# Refining a nanobody against the UPF0102 protein HUU16_20355

The surface covered by this nanobody was a leucine-rich helical face, a neighbouring loop and the C-terminal stretch of its target, the UPF0102 protein HUU16_20355 from an Omnitrophica bacterium. Every structure and binding effect described here was computed rather than measured.

Target sequence: MVRRYLTGKGLAILEQNFHTPRGEIDLIARDEATLVFIEVKMRRGNAHGAPAEAVDGRKRRRMLLAALEYLSGFPDSCDCRFDVIALAVDPQGLARLDHFPNAFEATGEDLP

Starting nanobody: EVQLVESGGGLVQAGGSLRLSCVASGIDIDGHILAWYRQPPGNERDWVATIVNTFTFFADSVKGRFTVSRDNAKNTLYLQMNSLEPEDTATYYCWDNTNEIWGQGTLVTVSS

Structure prediction before any mutation:
Amino acid sequence: MVRRYLTGKGLAILEQNFHTPRGEIDLIARDEATLVFIEVKMRRGNAHGAPAEAVDGRKRRRMLLAALEYLSGFPDSCDCRFDVIALAVDPQGLARLDHFPNAFEATGEDLP
Amino acid sequence: EVQLVESGGGLVQAGGSLRLSCVASGIDIDGHILAWYRQPPGNERDWVATIVNTFTFFADSVKGRFTVSRDNAKNTLYLQMNSLEPEDTATYYCWDNTNEIWGQGTLVTVSS
């Protein structure tokens, strides 16, 4: 579902479940000239989501460290952003997807 | 054997410029995640900037005033500091995140 949503929006998926010794990223995609690092979260119940609260500081640090490792091997210059995708499943088994572009910024507060 | 040595610190008037250098020995910095931090007198170390390949990231307090670069042939990381303010007074440290190694620091004092 998330893959289909992203490709339908014109993003090319580059990596899934990217792991390093220091962190992980659920999806890495490319939106033309921008690399997009994506956290996928399961949402519970009926709540209207608060997008920035979905990723705590420790998770942001792990994503940032993994992103820096990915960028260390990336040959070209481009922009980056961090998105959150929130998923919920309703009682009929249908998935609901909320996409929060630029859910947070890379800052030194999340680095060692 | 592995060392990072900062230099280029000194006394400068507000509005002035300085370029800091961080020379690495015992390692090759090509492809490394490198950063500058600073510790104002009596305060904690604060992140300033990070460079990995062609990607650069800056703390909000220095965006537009500082640039970071490296010369792999000289095994050196640079921090160009422009439009300096008294609040930039600090000991500046380079950090190799890939090897988790700190430099010894170079003092920058900005007077009004």
């Amino acid at each position: 579902m998330v893959r289909r949503y992203l490709t339908g929006k014109g993003l090319a998926i580059l990596e899934q479940n990217f792991h390093t010794p220091r962190g992980e990223i659920d999806l890495i995609a490319r939106d033309e000239a921008t690399l997009v690092f994506i956290e996928v979260k399961m949402r519970r119940g009926n709540a209207h989501g608060a997008p920035a609260e979905a990723v705590d500081g420790r998770k942001r640090r792990r994503m940032l460290l993994a992103a820096l490792e990915y960028l260390s091997g990336f040959p070209d210059s481009c922009d980056c952003r961090f998105d959150v995708i929130a998923l919920a499943v309703d009682p009929q088994g249908l998935a609901r997807l909320d996409h929060f572009p630029n859910a947070f910024e890379a800052t030194g507060e999340d680095l060692p | 054997e592995v060392q990072l040595v900062e230099s280029g610190g000194g006394l400068v008037q507000a509005g002035g410029s300085l370029r800091l250098s961080c020379v690495a020995s015992g390692i090759d910095i090509d492809g490394h995640i490198l950063a500058w931090y600073r510790q104002p007198p009596g305060n904690e170390r604060d992140w300033v900037a990070t460079i990995v390949n062609t990607f650069t990231f800056f703390a909000d307090s220095v965006k537009g005033r500082f640039t970071v670069s490296r010369d792999n042939a000289k095994n050196t990381l640079y921090l160009q500091m422009n439009s300096l303010e008294p609040e930039d007074t600090a000991t500046y440290y380079c950090w190799d995140n890939t090897n988790e190694i700190w430099g010894q620091g170079t003092l920058v004092t900005v007077s009004s």

Numbering runs sequentially along each chain, without an antibody scheme. Initially, the binder's CDR1 and CDR2 loops lay on the helix, framework Tyr37 and Trp47 met the target's tail, and CDR3 reached both tail and loop. Each step modified the best design so far, called the working design.

## Step 1

The binder's Gly31 went to Asp, Asn53 to Arg and Phe57 to Trp. Gly31 had grazed target Ser72, Asn53 had hydrogen-bonded to the backbone of Leu71 and Ser72, and Phe57 had rested on Leu68, Leu71 and Ala106.

In the prediction, this variant looked like a far worse binder than the starting design. No reliable pose emerged, so the cause remained uncertain, though tryptophan may have crowded the leucines.

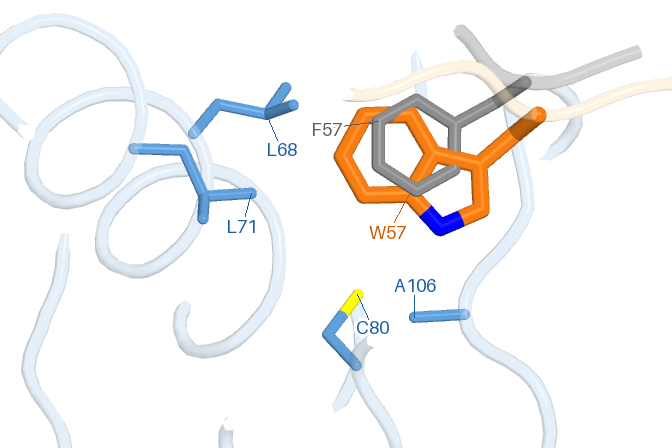
Phe57 to Trp near target Leu68, Leu71 and Ala106, with the old side chain gray, the new one orange and target residues blue. Throughout, dashed lines are the polar contacts of just the one model drawn; the discussion ignores those that don't recur across predictions.

## Step 2

His32 went to Asn, Ile33 to Val and Phe57 to Met. His32 had lacked a steady partner, while Ile33 had shared target Leu68 with Phe57.

With these replacements, predicted affinity rose, and the variant became the working design. Val33 kept target Leu68, Asn32 stayed free, and Met57 touched Leu64, Leu68, Ala106 and Thr107. Binder Gly31 and Thr54 gained hydrogen bonds. Flexible methionine may have followed this surface better than a rigid ring, though its contribution was not isolated.

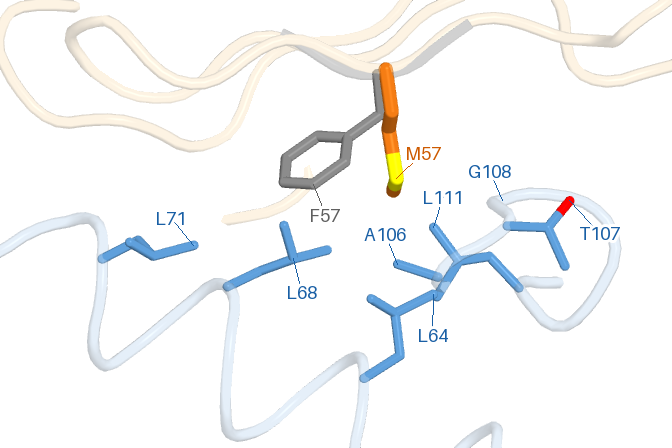
Phe57 to Met among target Leu64, Leu68, Ala106 and Thr107.

## Step 3

This step changed Val33 to Ile, Val52 to Tyr and Thr54 to Ser. On the target, Val33 had touched Leu68, Val52 had met Leu71 and Ser72, and Thr54 had contacted Ser77 and hydrogen-bonded to Asp76's backbone.

The modelled grip neither tightened nor loosened appreciably, so the working design stayed. In a shifted pose, Tyr52 hydrogen-bonded to target Glu69 and Ile33 reached Arg22, but Ser54 had no lasting contact. Gains and losses plausibly cancelled.

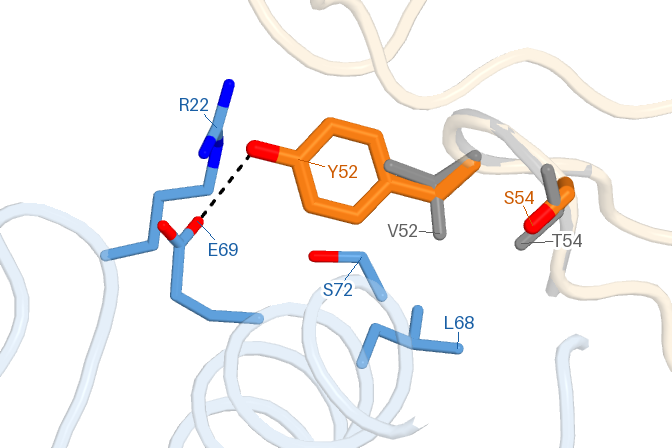
Val52 to Tyr and Thr54 to Ser, with target Arg22, Leu68, Glu69 and Ser72.

## Step 4

Gly31 went to Ala and Val52 to Pro. The glycine's backbone had hydrogen-bonded to target Ser72, and the valine had leaned on Leu71 and Ser72.

Computed binding deteriorated sharply, leaving no dependable pose. Proline restricts the backbone and lacks an amide hydrogen, so it may have distorted CDR2.

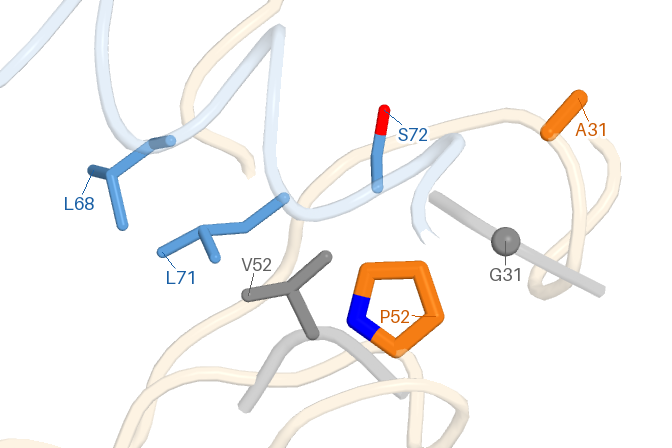
Val52 to Pro and Gly31 to Ala beside target Leu68, Leu71 and Ser72.

## Step 5

Within CDR2, Thr50 went to Asn, Asn53 to Lys and Phe55 to Gly. Thr50 had brushed target Leu68, Asn53 had hydrogen-bonded to the target's backbone, and Phe55 had covered Leu68, Leu71 and Cys80.

The variant was predicted to rank far below the working design and could not be placed confidently. Removing the ring probably sacrificed hydrophobic packing.

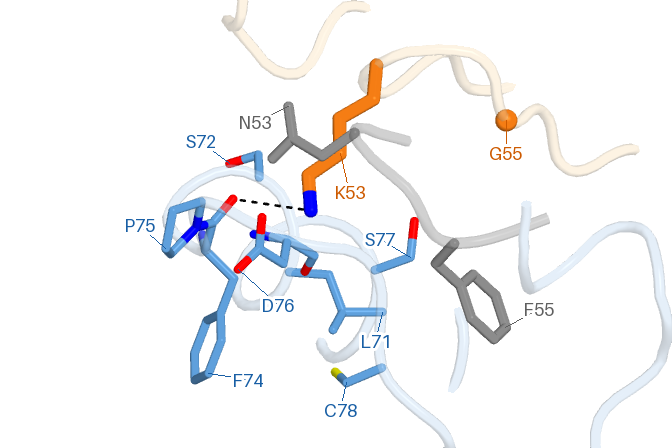
Asn53 to Lys and Phe55 to Gly near target Leu71, Ser72 and Phe74.

## Step 6

Val52 went to Leu, Phe55 to Tyr and Asn99 to Ala. The first two had met the target's helix around Leu71, while Asn99 had made no steady contact.

According to the prediction, this variant bound better, and it became the working design. The pose shifted, placing Leu52 and Tyr55 against target Leu68 and Ser72, with Tyr55 also on Leu71. Ala99 remained unengaged. Binder Val33 reached target Leu65, and framework Tyr37 moved its hydrogen bond from the backbone of Pro112 to that of Gly108. The larger CDR2 side chains may have encouraged a better seating.

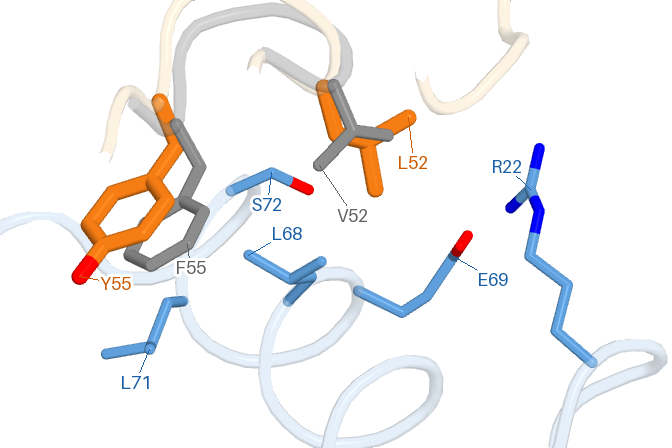
Phe55 to Tyr and Val52 to Leu against target Leu68, Leu71 and Ser72.

## Step 7

Ala35 went to Ile, Trp95 to Tyr and Asn97 to Gly. Ala35 had no regular target partner, Trp95 had lain against target Pro112, and Asn97 had hydrogen-bonded to Arg61.

The modelled variant looked like a much poorer binder, with no trustworthy pose. Two CDR3 contacts may have weakened together, since glycine has no side chain and tyrosine offers proline a smaller ring surface.

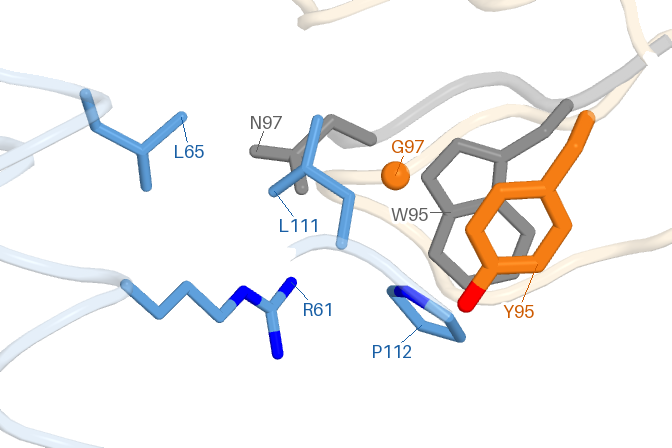
Trp95 to Tyr and Asn97 to Gly near target Arg61 and Pro112.

## Step 8

Asn53 went to Arg and Thr98 to Asp. By now Asn53 only skimmed target Ser72, and Thr98 had no consistent contact.

With this pair in the binder, predicted affinity rose, and both were carried forward. Arg53 formed a salt bridge with target Glu69 and a hydrogen bond with Ser72, while Asp98 paired with target Arg22. Matching charges at two underused positions likely helped, although their shares could not be separated. Arg53 had also appeared in step 1, showing that a poor combination need not condemn each member.

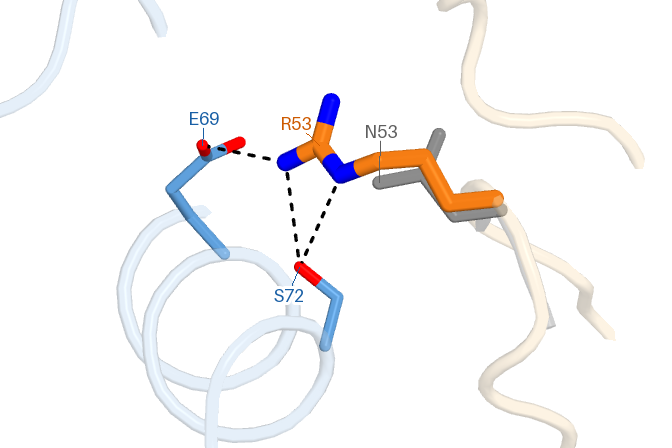
Asn53 to Arg beside target Glu69 and Ser72.

## Step 9

Thr50 went to Asp, Arg53 to Pro and Asp98 to Tyr. Thr50 had lightly touched target Leu68, Gly108 and Leu111, and the others had formed the salt bridges.

The computed grip loosened greatly, and no clear pose remained. Neither proline nor tyrosine could supply the bridging charges, a likely cause.

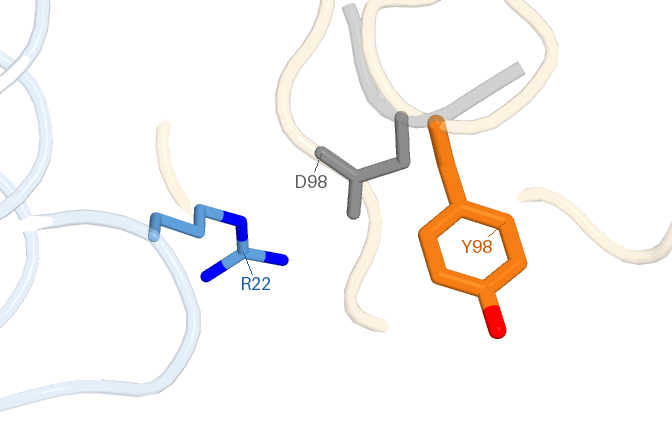
Asp98 to Tyr beside target Arg22.

## Step 10

Val33 went to Ile and Leu52 to Pro. Val33 had contacted target Arg22 and Leu65, and Leu52 had spanned Leu68, Glu69 and Ser72.

Predicted binding deteriorated severely, without a convincing pose. Proline was the stronger suspect, because isoleucine had been tolerated at position 33 earlier.

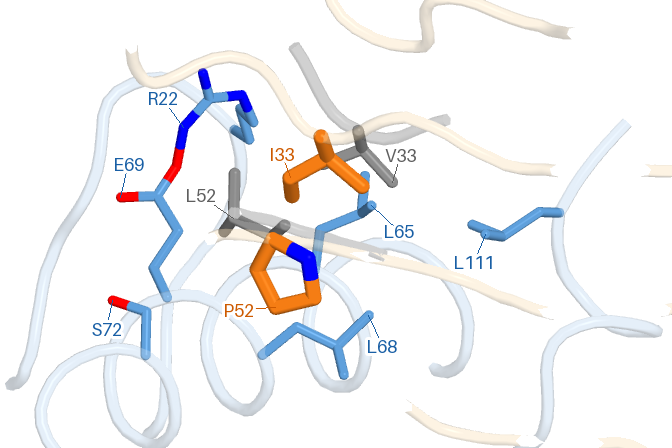
Leu52 to Pro and Val33 to Ile near target Arg22, Leu65 and Leu68.

## Step 11

Leu52 went to Asn, Asp98 to Asn and Glu100 to Arg. Leu52 had sat on the helix, Asp98 had paired with target Arg22, and Glu100 had grazed Arg61.

The variant's expected binding ranked well below the working design's, and its placement was uncertain. It may have suffered from lost hydrophobic contact and a more positive CDR3 facing two target arginines.

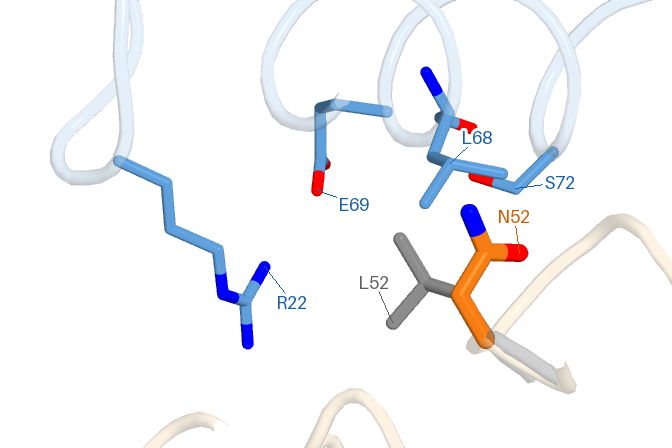
Leu52 to Asn near target Leu68, Glu69 and Ser72.

## Step 12

Val33 went to Trp, Trp95 to Tyr and Asn97 to Val. Their target partners had been Arg22 and Leu65 for Val33, Pro112 for Trp95, and Arg61 for Asn97.

According to the prediction, the variant bound far worse. Without a reliable pose, crowding at position 33 and weakened CDR3 contacts were only plausible explanations.

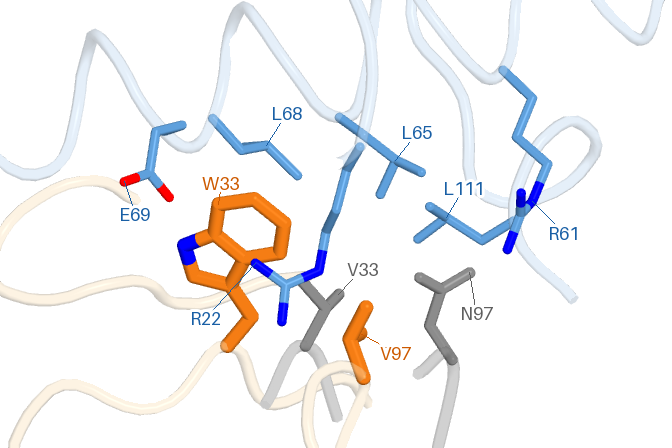
Val33 to Trp and Asn97 to Val near target Arg22, Arg61 and Leu65.

## Step 13

Gly31 went to Leu, Asn32 to Arg and Tyr55 to Phe. Gly31's backbone had hydrogen-bonded to target Arg22, which Asn32 brushed, and Tyr55 had covered Leu68, Leu71 and Ser72.

This variant looked like a worse binder in the model. All three positions kept their contacts, but binder Arg53 lost its salt bridge and hydrogen bond, and Met57 left target Leu68. The cost therefore seemed indirect.

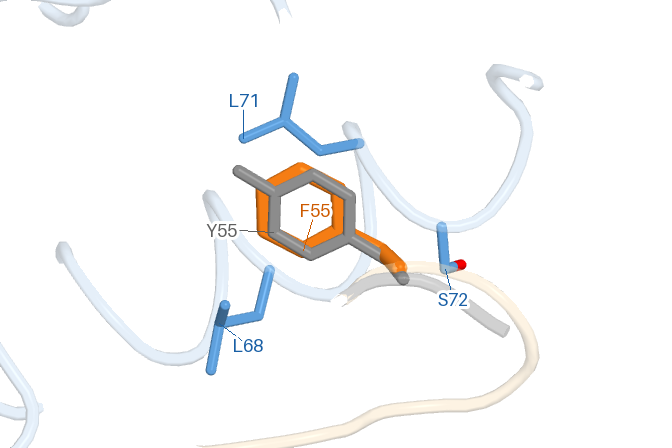
Tyr55 to Phe against target Leu68, Leu71 and Ser72.

## Step 14

Tyr55 went to Gln and Asn97 to Gln. The tyrosine had lain across the helix, and the asparagine had hydrogen-bonded to target Arg61.

With both glutamines in place, predicted affinity fell steeply and the pose was unresolved. Glutamine probably covered the leucines poorly, and its extra length may have misplaced the amide at position 97.

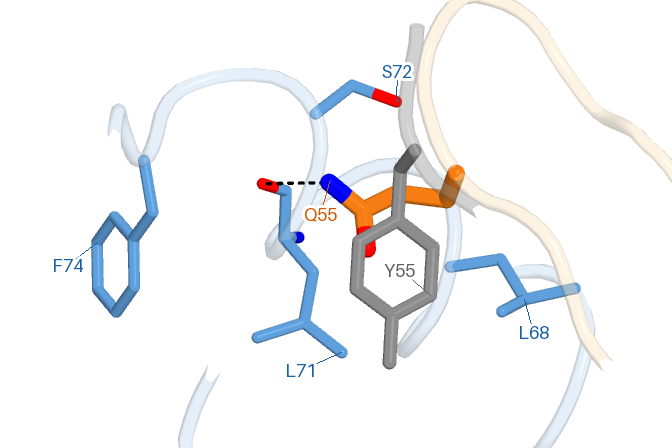
Tyr55 to Gln near target Leu68, Leu71, Ser72 and Phe74.

## Step 15

Leu52 went to Trp and Asp98 to Arg. Leu52 had nestled against target Leu68, Glu69 and Ser72, while Asp98 had bridged to Arg22.

The modelled grip loosened drastically, with no credible pose. The charge reversal likely turned attraction into repulsion, and tryptophan may have been too bulky.

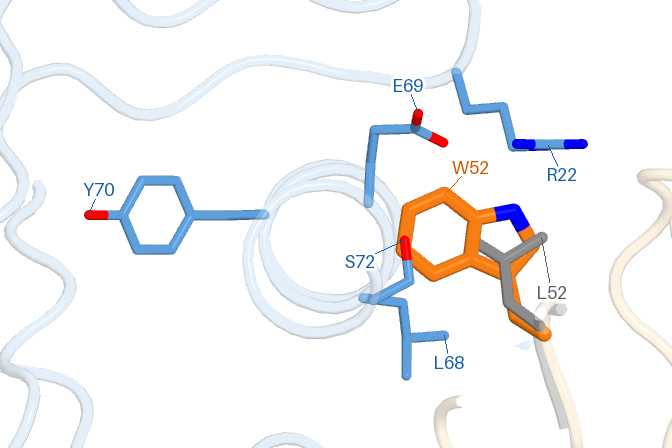
Leu52 to Trp near target Leu68, Glu69 and Ser72.

## Step 16

Leu52 went to Lys, Tyr55 to Trp and Trp95 to Ile. The first two had shared target Leu68 and Ser72, and Trp95 had rested on Pro112.

Computed binding deteriorated greatly. No firm pose was available to explain why, though packing may have suffered at both helix and tail.

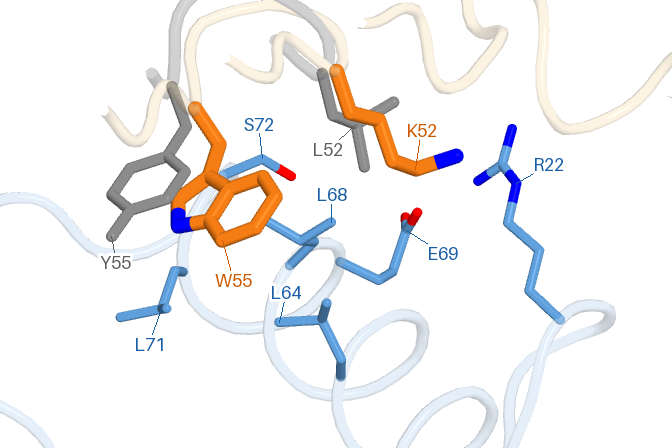
Tyr55 to Trp and Leu52 to Lys near target Leu68, Glu69 and Leu71.

## What this target wants from a binder

The best design came from step 8 and was predicted to bind far better than the start, with a confidently modelled interface. It carried His32 to Asn, Ile33 to Val, Val52 to Leu, Asn53 to Arg, Phe55 to Tyr, Phe57 to Met, Thr98 to Asp and Asn99 to Ala.

Final nanobody: EVQLVESGGGLVQAGGSLRLSCVASGIDIDGNVLAWYRQPPGNERDWVATILRTYTMFADSVKGRFTVSRDNAKNTLYLQMNSLEPEDTATYYCWDNDAEIWGQGTLVTVSS

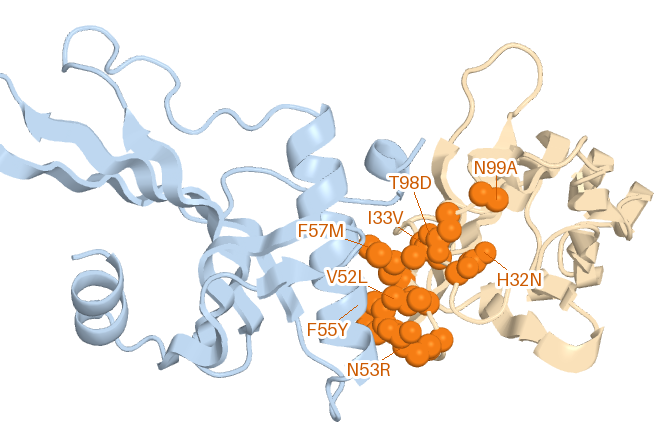
The final complex, with the target pale blue, the binder pale orange and side chains that differ from the start as orange spheres.

The predictions favored hydrophobic coverage around target Leu68, supplied by a medium aliphatic side chain at binder position 52, an aromatic ring at 55 and flexible methionine at 57, with compact Val33 on target Leu65. Around that patch they favored polar matches: binder Arg53 with target Glu69, Asp98 with Arg22, and Asn97 with Arg61. The binder's aromatic Tyr37, Trp47, Trp95 and Trp102 held the target's tail.

Because replacements always came in groups, the warnings are inferences. The predictions favored avoiding proline in CDR2, loss of the ring at 55, replacement of Trp95 or Asn97, and loss of the negative charge at 98.